The target is an archaeal Trm112 family protein: MREGFRIKRKLMDILACPIDKYYPLELHVFEEKEEIVEGLIVCPKCLRWYPIRDEIPEMLPDELREEKDDLPFLEKWKDRIPKKILLEGKPFNLRKKAET

The starting binder is a nanobody (VHH): QVQLVESGGGLVQAGGSLRLSCAVSGRTSDVALFGWFRQAPGKEREFVATISSRNGRSLYADSVKGRFTISRDTAKNMVFLQMNSLKIEDTALYYCAVAENTYSGGVTDEGFYDYWGQGTQVTVSS

Here is the predicted structure of the unmutated complex.
């Protein structure tokens, strides 16, 4: 039922960036039980990042992303997210709050 | 396992307005996007608008931006397309569609959407 929408490591073999079509994408796992529960998918070409929330990857274009949802996700996992994504990630990042 | 029924189509004069409705039934808990597409005679089906079930943000085709508004009534499982300033080129069969996943294709590609209604005809006259 929900299994077809959950991210699995095998799915990364075919996933490309929905914006620039770059492959392969980078997977960062933050919480995992039987499935990947929380994580981040990164396009290394354009630096867009896509959250995995509650086992569901949200690989959507910028227009369908909401800052009030995305910034808290970055804050929650900032110790696990590559600094390049925290500072330069798209569509939203933590640059104004970052200490360098 | 999702069923979609469009209504509200009809004949309208250029410059007029029309509101399309889409009743969504079945298992809707996994729906990520609700969309509208249209197909004019002899043309391929083209993207019109989509709205995210999670955050309510929307995306429009350039040809309708500023004139059309997609919206939802979550309590009634309804999706709407408000069409203002209608043009003759808006004449088409309008389809409601649903996507259950967010990991394949582009959201403006009809192949991204998993379930479709049968369409409602909109005809804009001069």
């Amino acid at each position: 039922m929900r299994e077809g929408f959950r991210i699995k490591r095998k799915l990364m073999d075919i996933l490309a960036c929905p914006i620039d079509k770059y492959y392969p994408l980078e997977l960062h796992v933050f919480e995992e039980k039987e499935e990947i529960v929380e994580g981040l998918i990164v396009c290394p070409k354009c630096l867009r990042w896509y959250p995995i929330r509650d086992e569901i990857p949200e690989m959507l274009p910028d227009e369908l992303r909401e800052e009030k949802d995305d910034l808290p996700f970055l804050e929650k996992w900032k110790d696990r997210i590559p600094k390049k994504i925290l500072l330069e990630g798209k569509p939203f990042n933590l640059r104004k709050k970052a200490e360098t | 396992q999702v069923q979609l029924v469009e209504s509200g189509g009809g004949l309208v004069q250029a410059g007029g307005s029309l509101r399309l409705s889409c009743a969504v039934s079945g298992r809707t808990s996994d729906v990520a996007l609700f969309g509208w597409f249209r197909q004019a005679p002899g043309k391929e089906r083209e993207f019109v608008a989509t709205i995210s079930s999670r955050n309510g943000r929307s995306l429009y085709a350039d040809s309708v931006k500023g004139r059309f508004t997609i919206s939802r009534d979550t309590a009634k499982n309804m999706v709407f397309l408000q069409m203002n300033s209608l043009k003759i080129e808006d004449t088409a069969l309008y389809y409601c569609a649903v996507a259950e996943n967010t990991y394949s294709g582009g959201v403006t590609d009809e192949g991204f959407y998993d379930y479709w209604g049968q369409g409602t005809q909109v005809t804009v006259s001069s």

Both chains are numbered sequentially, without an antibody numbering scheme. All structures and outcomes here are computed predictions, untested by experiment.

The site consists mostly of target loops. Its nonpolar residues include Phe5, the helical Leu11, Leu15, Pro57, Met59, Leu60, Pro61 and Leu64. Among them lie the acidic Glu3, Glu58, Glu63, Glu66 and Asp69, and the basic Arg2, Arg53 and Arg65. The binder's CDR1 meets target Phe5, CDR2 mainly follows target residues 63 to 66, and CDR3 covers much of the nonpolar surface. Each variant is built on, and compared with, the best design so far, called the reference. All edits are in the binder.

## Variant 1: Ser58Leu/Tyr103Gln

Ser58 in CDR2 only grazes target Glu63 and Leu64. Tyr103 in CDR3 hydrogen-bonds to the target's Gly4 backbone and packs against its Leu11, Leu15, Pro57 and Met59. Ser58Leu/Tyr103Gln likely disfavors complex formation strongly. No reliable pose emerges. A polar amide may suit that nonpolar patch poorly, but Leu58 could also be responsible.

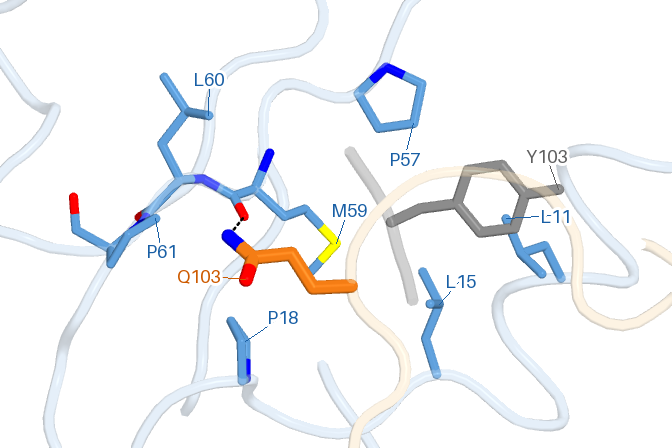
Tyr103Gln near Leu11, Leu15, Pro57 and Met59, with the old side chain gray, the new one orange and target residues blue. The close-ups each come from a single predicted structure, whose polar contacts are dashed; the text counts only contacts that most of the models share.

## Variant 2: Asp30Gly/Arg54Tyr/Glu100Ile

Asp30 in CDR1 and Glu100 in CDR3 both rest on target Phe5. Arg54 in CDR2 forms a salt bridge with target Glu58 and touches Asp69 and the like-charged Arg53. Together, these edits greatly decrease the binder's predicted affinity. The complex cannot be modelled with confidence. Losing the salt bridge is one plausible cause among three simultaneous changes.

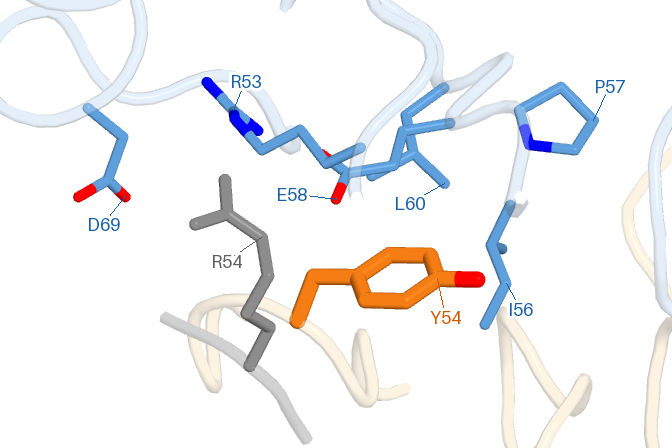
Arg54Tyr near target Arg53, Glu58 and Asp69.

## Variant 3: Leu59Val

Leu59 in CDR2 packs against target Glu63 and Leu64. After Leu59Val, the binder is expected to show a large loss in affinity relative to the reference. It finds no dependable pose. Valine is still hydrophobic, but it is shorter and branches near the backbone, so it may fail to reach the target.

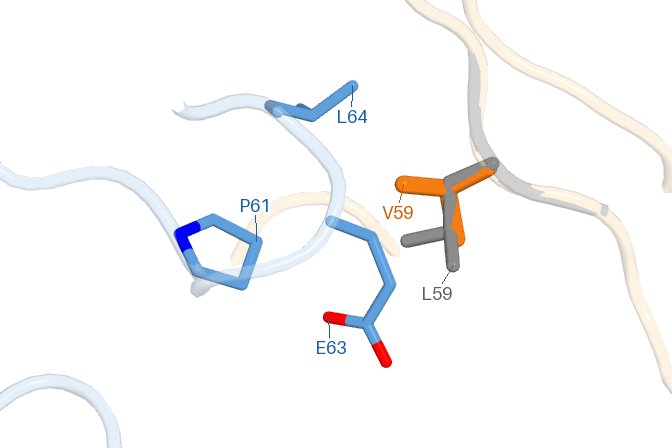
Leu59Val, laid onto the reference pose, beside target Pro61, Glu63 and Leu64.

## Variant 4: Leu59Gly

This edit removes the same side chain from its place against target Glu63 and Leu64. With Leu59Gly, the predicted verdict for binding is severe impairment. Again the placement is uncertain. Glycine offers no side chain for packing and loosens the backbone; taken with valine, it suggests that length matters here.

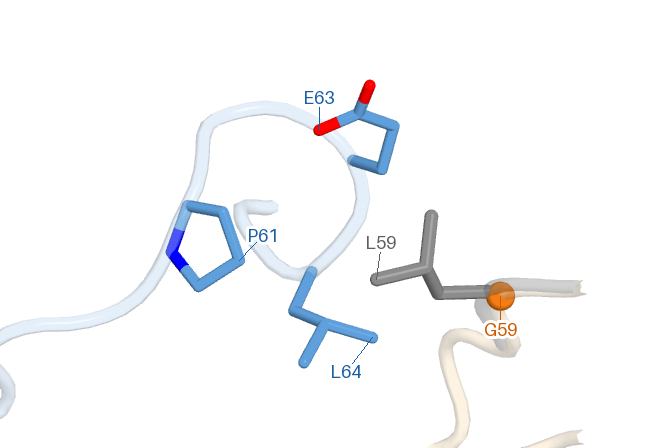
Leu59Gly, superimposed on the reference pose, with target Pro61, Glu63 and Leu64.

## Variant 5: Asn55Trp/Ser58Arg/Leu59Asn

All three sit in CDR2. Asn55 hydrogen-bonds to the target's Leu64 backbone and touches Glu66, while Ser58 brushes target Glu63 and Leu64 and Leu59 packs on them. Compared with the reference, this variant is predicted to reduce affinity sharply. No credible pose results. Replacing Leu59 with a short residue could suffice, although bulky Trp55 may also disrupt the backbone hydrogen bond.

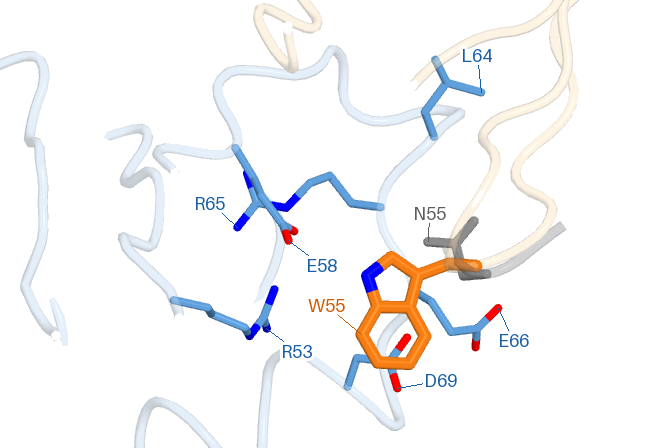
Asn55Trp, laid onto the reference pose, near target Leu64, Arg65 and Glu66.

## Variant 6: Ser52Tyr

Ser52 in CDR2 makes no consistent contact with the target. Ser52Tyr likely favors complex formation strongly, and this variant becomes the reference. Tyr52 hydrogen-bonds to target Glu58 and packs against Glu58 and Leu60. Tyrosine appears to span a gap that serine cannot, bringing a ring for the leucine and a hydroxyl for the carboxylate.

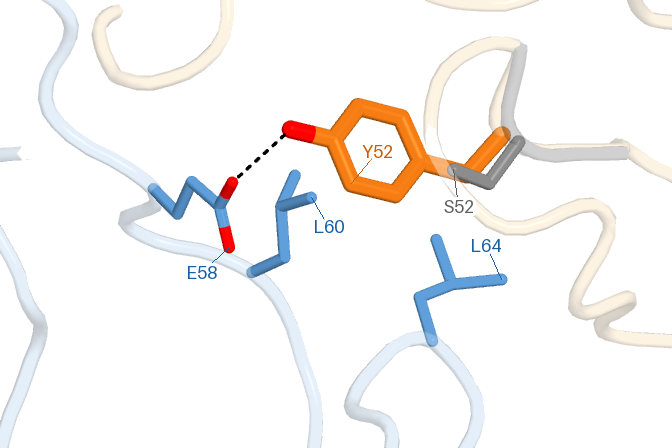
Ser52Tyr with target Glu58, Leu60 and Leu64.

## Variant 7: Asp30Glu/Gly105Leu/Val107Met

In the new reference, Asp30 touches target Arg2. In CDR3, Gly105 skims target Pro18, and Val107 packs against Pro61 and Leu64. These edits markedly decrease the binder's computed affinity. There is no trustworthy pose to inspect. Each edit adds bulk, so crowding is possible, but its source cannot be located.

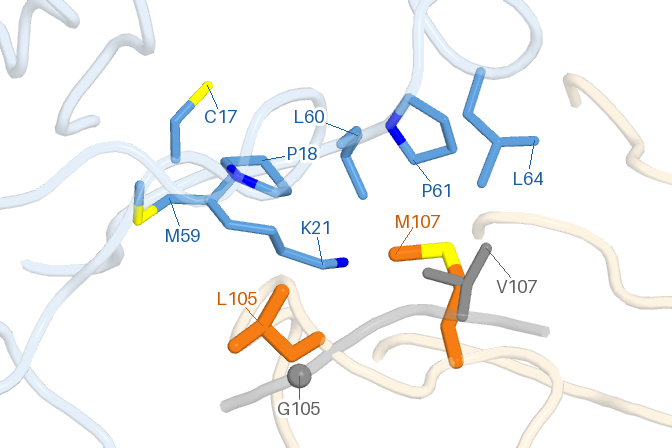
Val107Met and Gly105Leu near target Pro18, Pro61 and Leu64.

## Variant 8: Val31Arg/Glu100Gln

Val31 in CDR1 has no stable target contact, and Glu100 lies against target Arg2. After Val31Arg/Glu100Gln, the binder is expected to show a gain in affinity, and both edits carry forward.

Arg31 forms a salt bridge with target Glu58, hydrogen-bonds to the Arg53 backbone and packs on Ile56. Gln100 has no persistent contact, and binder Tyr103 loses target Met59. Arginine's reach and charge offer an attractive explanation, but removing a negative charge near an acidic site may help too.

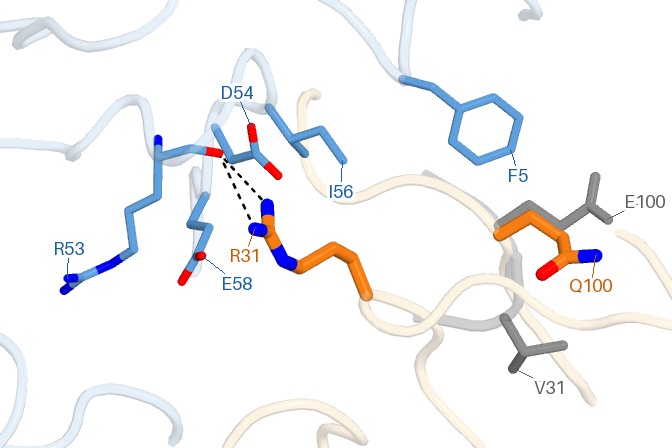
Val31Arg/Glu100Gln, with the old binder laid onto the new pose, near target Phe5, Arg53, Ile56 and Glu58.

## Variant 9: Tyr52Thr/Arg54Val/Ser104Thr

Tyr52 engages target Glu58 and Leu60, and Arg54 now forms salt bridges with both Glu58 and Asp69. Ser104 in CDR3 has no regular contact. If these edits are introduced, the modelled verdict for binding is major impairment.

Thr52 only brushes target Leu60, Val54 hardly reaches Glu58, and Thr104 adds no contact. Binder Leu59 also loses target Leu64. The shorter side chains probably give up too much polar bonding for a few new packing contacts elsewhere to compensate.

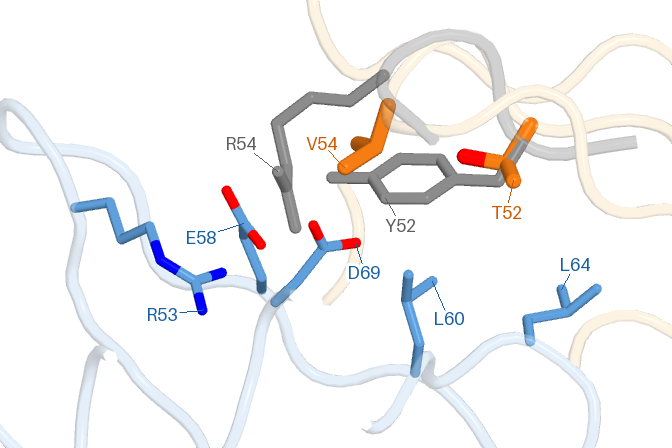
Arg54Val and Tyr52Thr with target Glu58, Leu60 and Asp69.

## Variant 10: Tyr52Ser/Gln100Glu/Thr102Asn

Two edits restore starting residues, at Tyr52, which contacts target Glu58 and Leu60, and at Gln100, which makes no steady contact. Thr102 in CDR3 hydrogen-bonds to the target backbone at Pro57 and Met59 and packs on Leu60. This combination is predicted to reduce affinity substantially.

Ser52 and Glu100 make no lasting contacts. Asn102 touches target Glu58 and Leu60 and keeps the Met59 bond, but loses the one to Pro57. Binder Arg54 and Arg57 lose their salt bridges to target Asp69 and Glu66, respectively. Given variant 6, removing the tyrosine probably explains much of the decline.

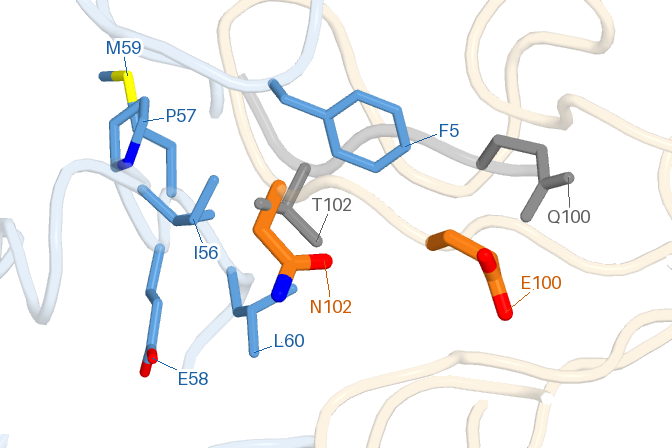
Thr102Asn and Gln100Glu near target Phe5, Pro57, Glu58, Met59 and Leu60.

## Variant 11: Thr102Leu/Tyr103Thr/Gly106Ser

Within CDR3, Thr102 has its backbone bonds and Leu60 contact with the target, Tyr103 now packs only on target Pro57, and Gly106 has no steady partner. Thr102Leu/Tyr103Thr/Gly106Ser likely favors complex formation, and all three edits enter the reference.

Leu102 keeps target Leu60 but gives up both hydrogen bonds. Thr103 packs against target Phe5, Leu11, Pro57 and Met59, while Ser106 adds no contact. In CDR1, Arg27 and Ser29 now reach target Glu3, and Arg31 packs on Arg53; Asn55 in CDR2 loses target Glu66. The smaller threonine may let CDR3 settle into the nonpolar patch, though its contribution is not isolated.

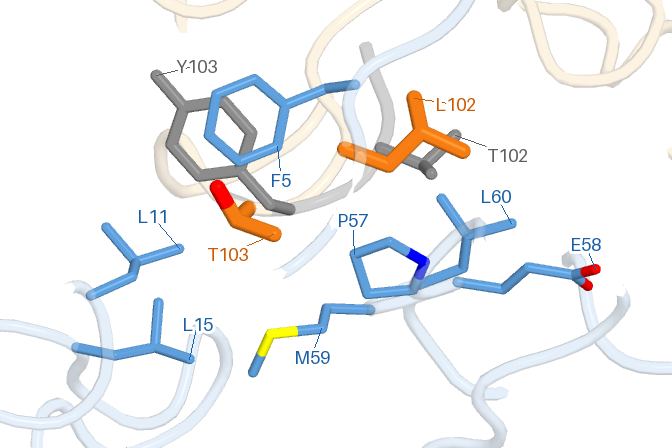
Tyr103Thr and Thr102Leu with target Phe5, Leu11, Pro57, Met59 and Leu60.

## Variant 12: Val107Trp

Val107 sits against target Pro61 and Leu64. Within the binder, the Val107Trp change decreases predicted affinity. Trp107 keeps target Pro61 and reaches Pro18 and Ile19, but leaves Leu64. Although other binder residues also gain contacts, the large ring seems to fit less well than compact valine.

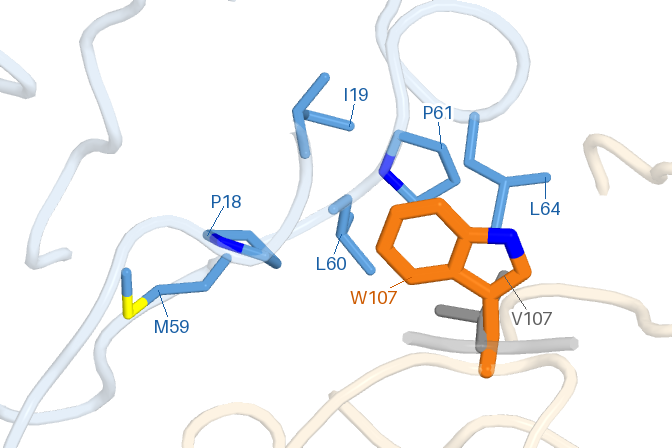
Val107Trp among target Pro18, Ile19, Pro61 and Leu64.

## Variant 13: Thr28Glu/Leu33Pro

In CDR1, Thr28 lightly touches target Glu3, and Leu33 packs against Leu60 and Leu64. After Thr28Glu/Leu33Pro, the binder is expected to show a steep loss in affinity.

Glu28 only grazes target Arg2, and Pro33 has no stable contact. CDR2 gains some packing, but binder Arg27 and Ser29 lose target Glu3, and Arg31 stops packing on Arg53. Proline may both remove hydrophobic contact and reshape the loop; an acid near target Glu3 could also contribute.

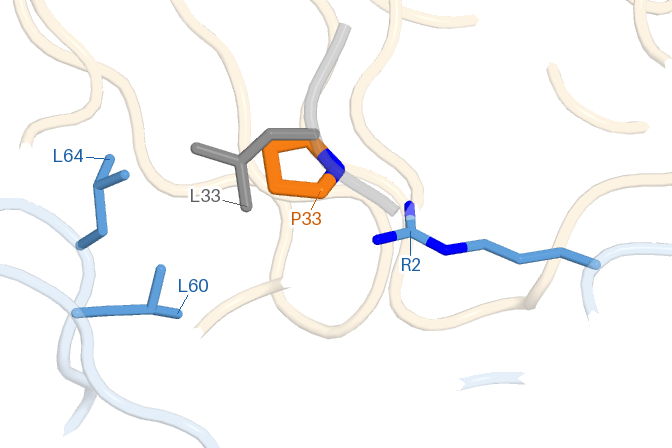
Leu33Pro with target Arg2, Leu60 and Leu64.

## Variant 14: Ser29Gly/Val107Glu

Ser29 touches target Glu3, and Val107 covers Pro61 and Leu64. With Ser29Gly/Val107Glu, the computed verdict for binding is severe impairment. No convincing pose is found. Placing a carboxylate against nonpolar residues is probably costly, and glycine may additionally loosen CDR1.

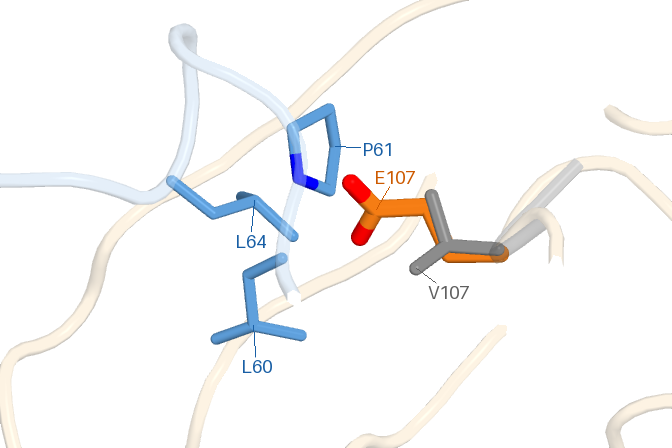
Val107Glu, laid onto the reference pose, near target Leu60, Pro61 and Leu64.

## Variant 15: Ser29Pro/Arg57Phe

Ser29 rests on target Glu3. Arg57 in CDR2 hydrogen-bonds to the target backbone at Glu63 and Arg65 and packs against Leu64 and Glu66. Compared with the reference, this pair is predicted to reduce affinity greatly. The pose is no longer well defined. Phenylalanine's side chain cannot donate hydrogen bonds as arginine's does, although proline's constraint on CDR1 may matter as well.

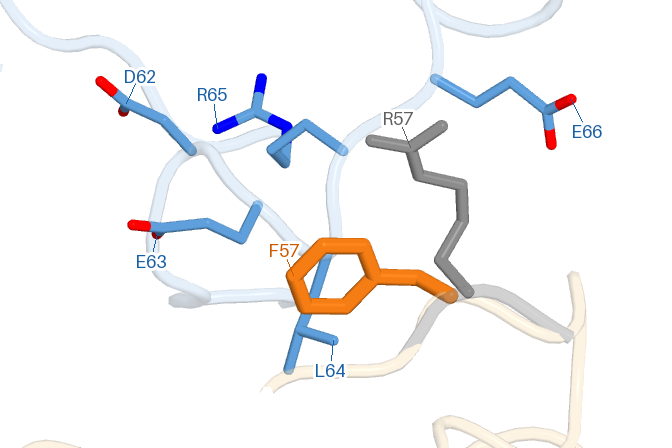
Arg57Phe, superimposed on the reference pose, beside target Glu63, Leu64, Arg65 and Glu66.

## Variant 16: Arg27Lys/Leu59Lys/Thr103Tyr

Arg27 touches target Glu3, Leu59 packs on Glu63 and Leu64, and Thr103 contacts Phe5, Leu11, Pro57 and Met59. Arg27Lys/Leu59Lys/Thr103Tyr likely disfavors complex formation.

Lys27 lets go of target Glu3, as does binder Ser29. Lys59 gains a salt bridge to target Glu63 but loses Leu64, and Tyr103 loses Phe5. Binder Leu33 also leaves target Leu60. The new salt bridge apparently cannot offset the lost packing. The decline is milder than with short residues at position 59, which fits a need for length, though the surrounding sequence differs.

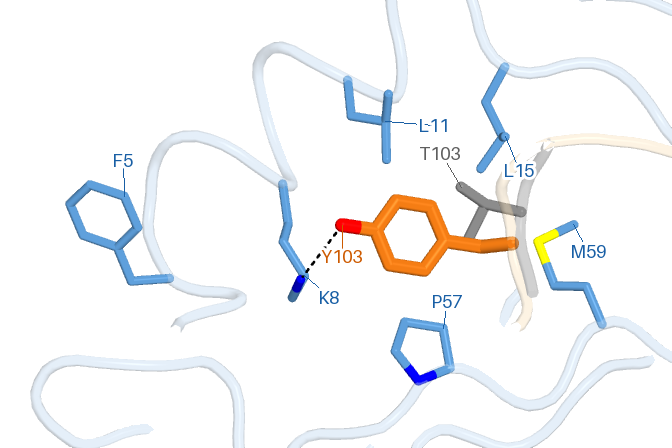
Thr103Tyr with target Phe5, Leu11, Pro57 and Met59.

## Variant 17: Arg27Ser

Arg27 lies against target Glu3 without a salt bridge. Within the binder, Arg27Ser does not appreciably alter predicted affinity, and the reference stays as it is. Ser27 only skims target Glu3, suggesting that the arginine's contact contributes little.

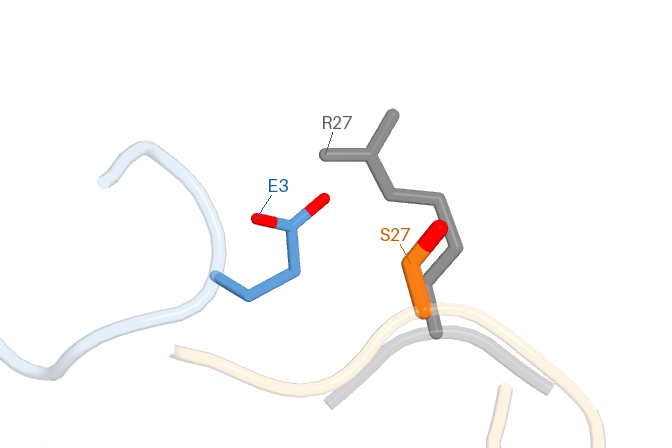
Arg27Ser beside target Glu3.

## Variant 18: Leu33Phe

Leu33 packs against target Leu60 and Leu64. After Leu33Phe, the binder is expected to show a large loss in affinity relative to the reference.

Phe33 keeps both partners, but CDR3 changes. Binder Gln100 loses a backbone hydrogen bond to target Phe5, Asn101 stops packing on that residue, and Leu102 trades target Leu60 for Phe5. The larger ring may displace the neighboring loop, so an edit can preserve its own contacts while disturbing others.

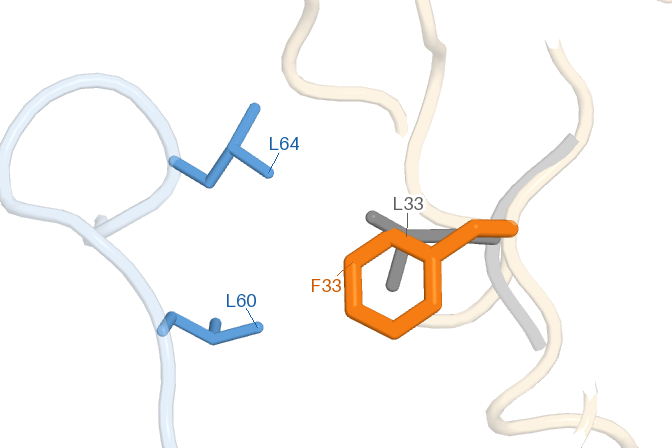
Leu33Phe against target Leu60 and Leu64.

## What the target favors

The best design overall is variant 11: QVQLVESGGGLVQAGGSLRLSCAVSGRTSDRALFGWFRQAPGKEREFVATIYSRNGRSLYADSVKGRFTISRDTAKNMVFLQMNSLKIEDTALYYCAVAQNLTSGSVTDEGFYDYWGQGTQVTVSS

It carries Val31Arg/Ser52Tyr/Glu100Gln/Thr102Leu/Tyr103Thr/Gly106Ser. Its interface is modelled with confidence, and its predicted binding is far better than that of the starting nanobody.

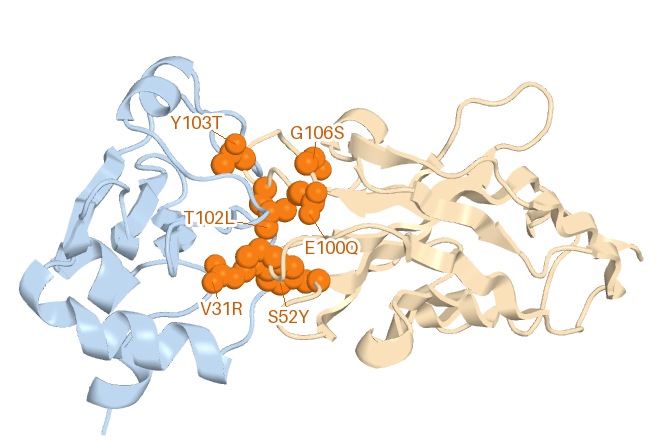
The whole final complex, with the target pale blue, the binder pale orange and side chains that differ from the start as orange spheres.

The predictions favor long hydrogen-bond donors around target Glu58: binder Tyr52, which has the clearest individual support, together with Arg31 and Arg54, the latter also pairing with target Asp69. They also favor keeping binder Asn55 and Arg57 to bond with the target backbone from Glu63 to Arg65, though that evidence comes from combined edits.

On the nonpolar surface, the predictions favor closely fitting aliphatic side chains: binder Leu33, Leu59, Leu102 and Val107 around target Leu60, Pro61 and Leu64, with a compact Thr103 against target Phe5, Leu11, Pro57 and Met59. Binder position 27 tolerates serine. The changes to avoid are shortening binder residues 52 or 59, placing large aromatic rings at 33 or 107 and, less certainly, putting proline in CDR1, an acid at 107 or uncharged residues at 54 and 57.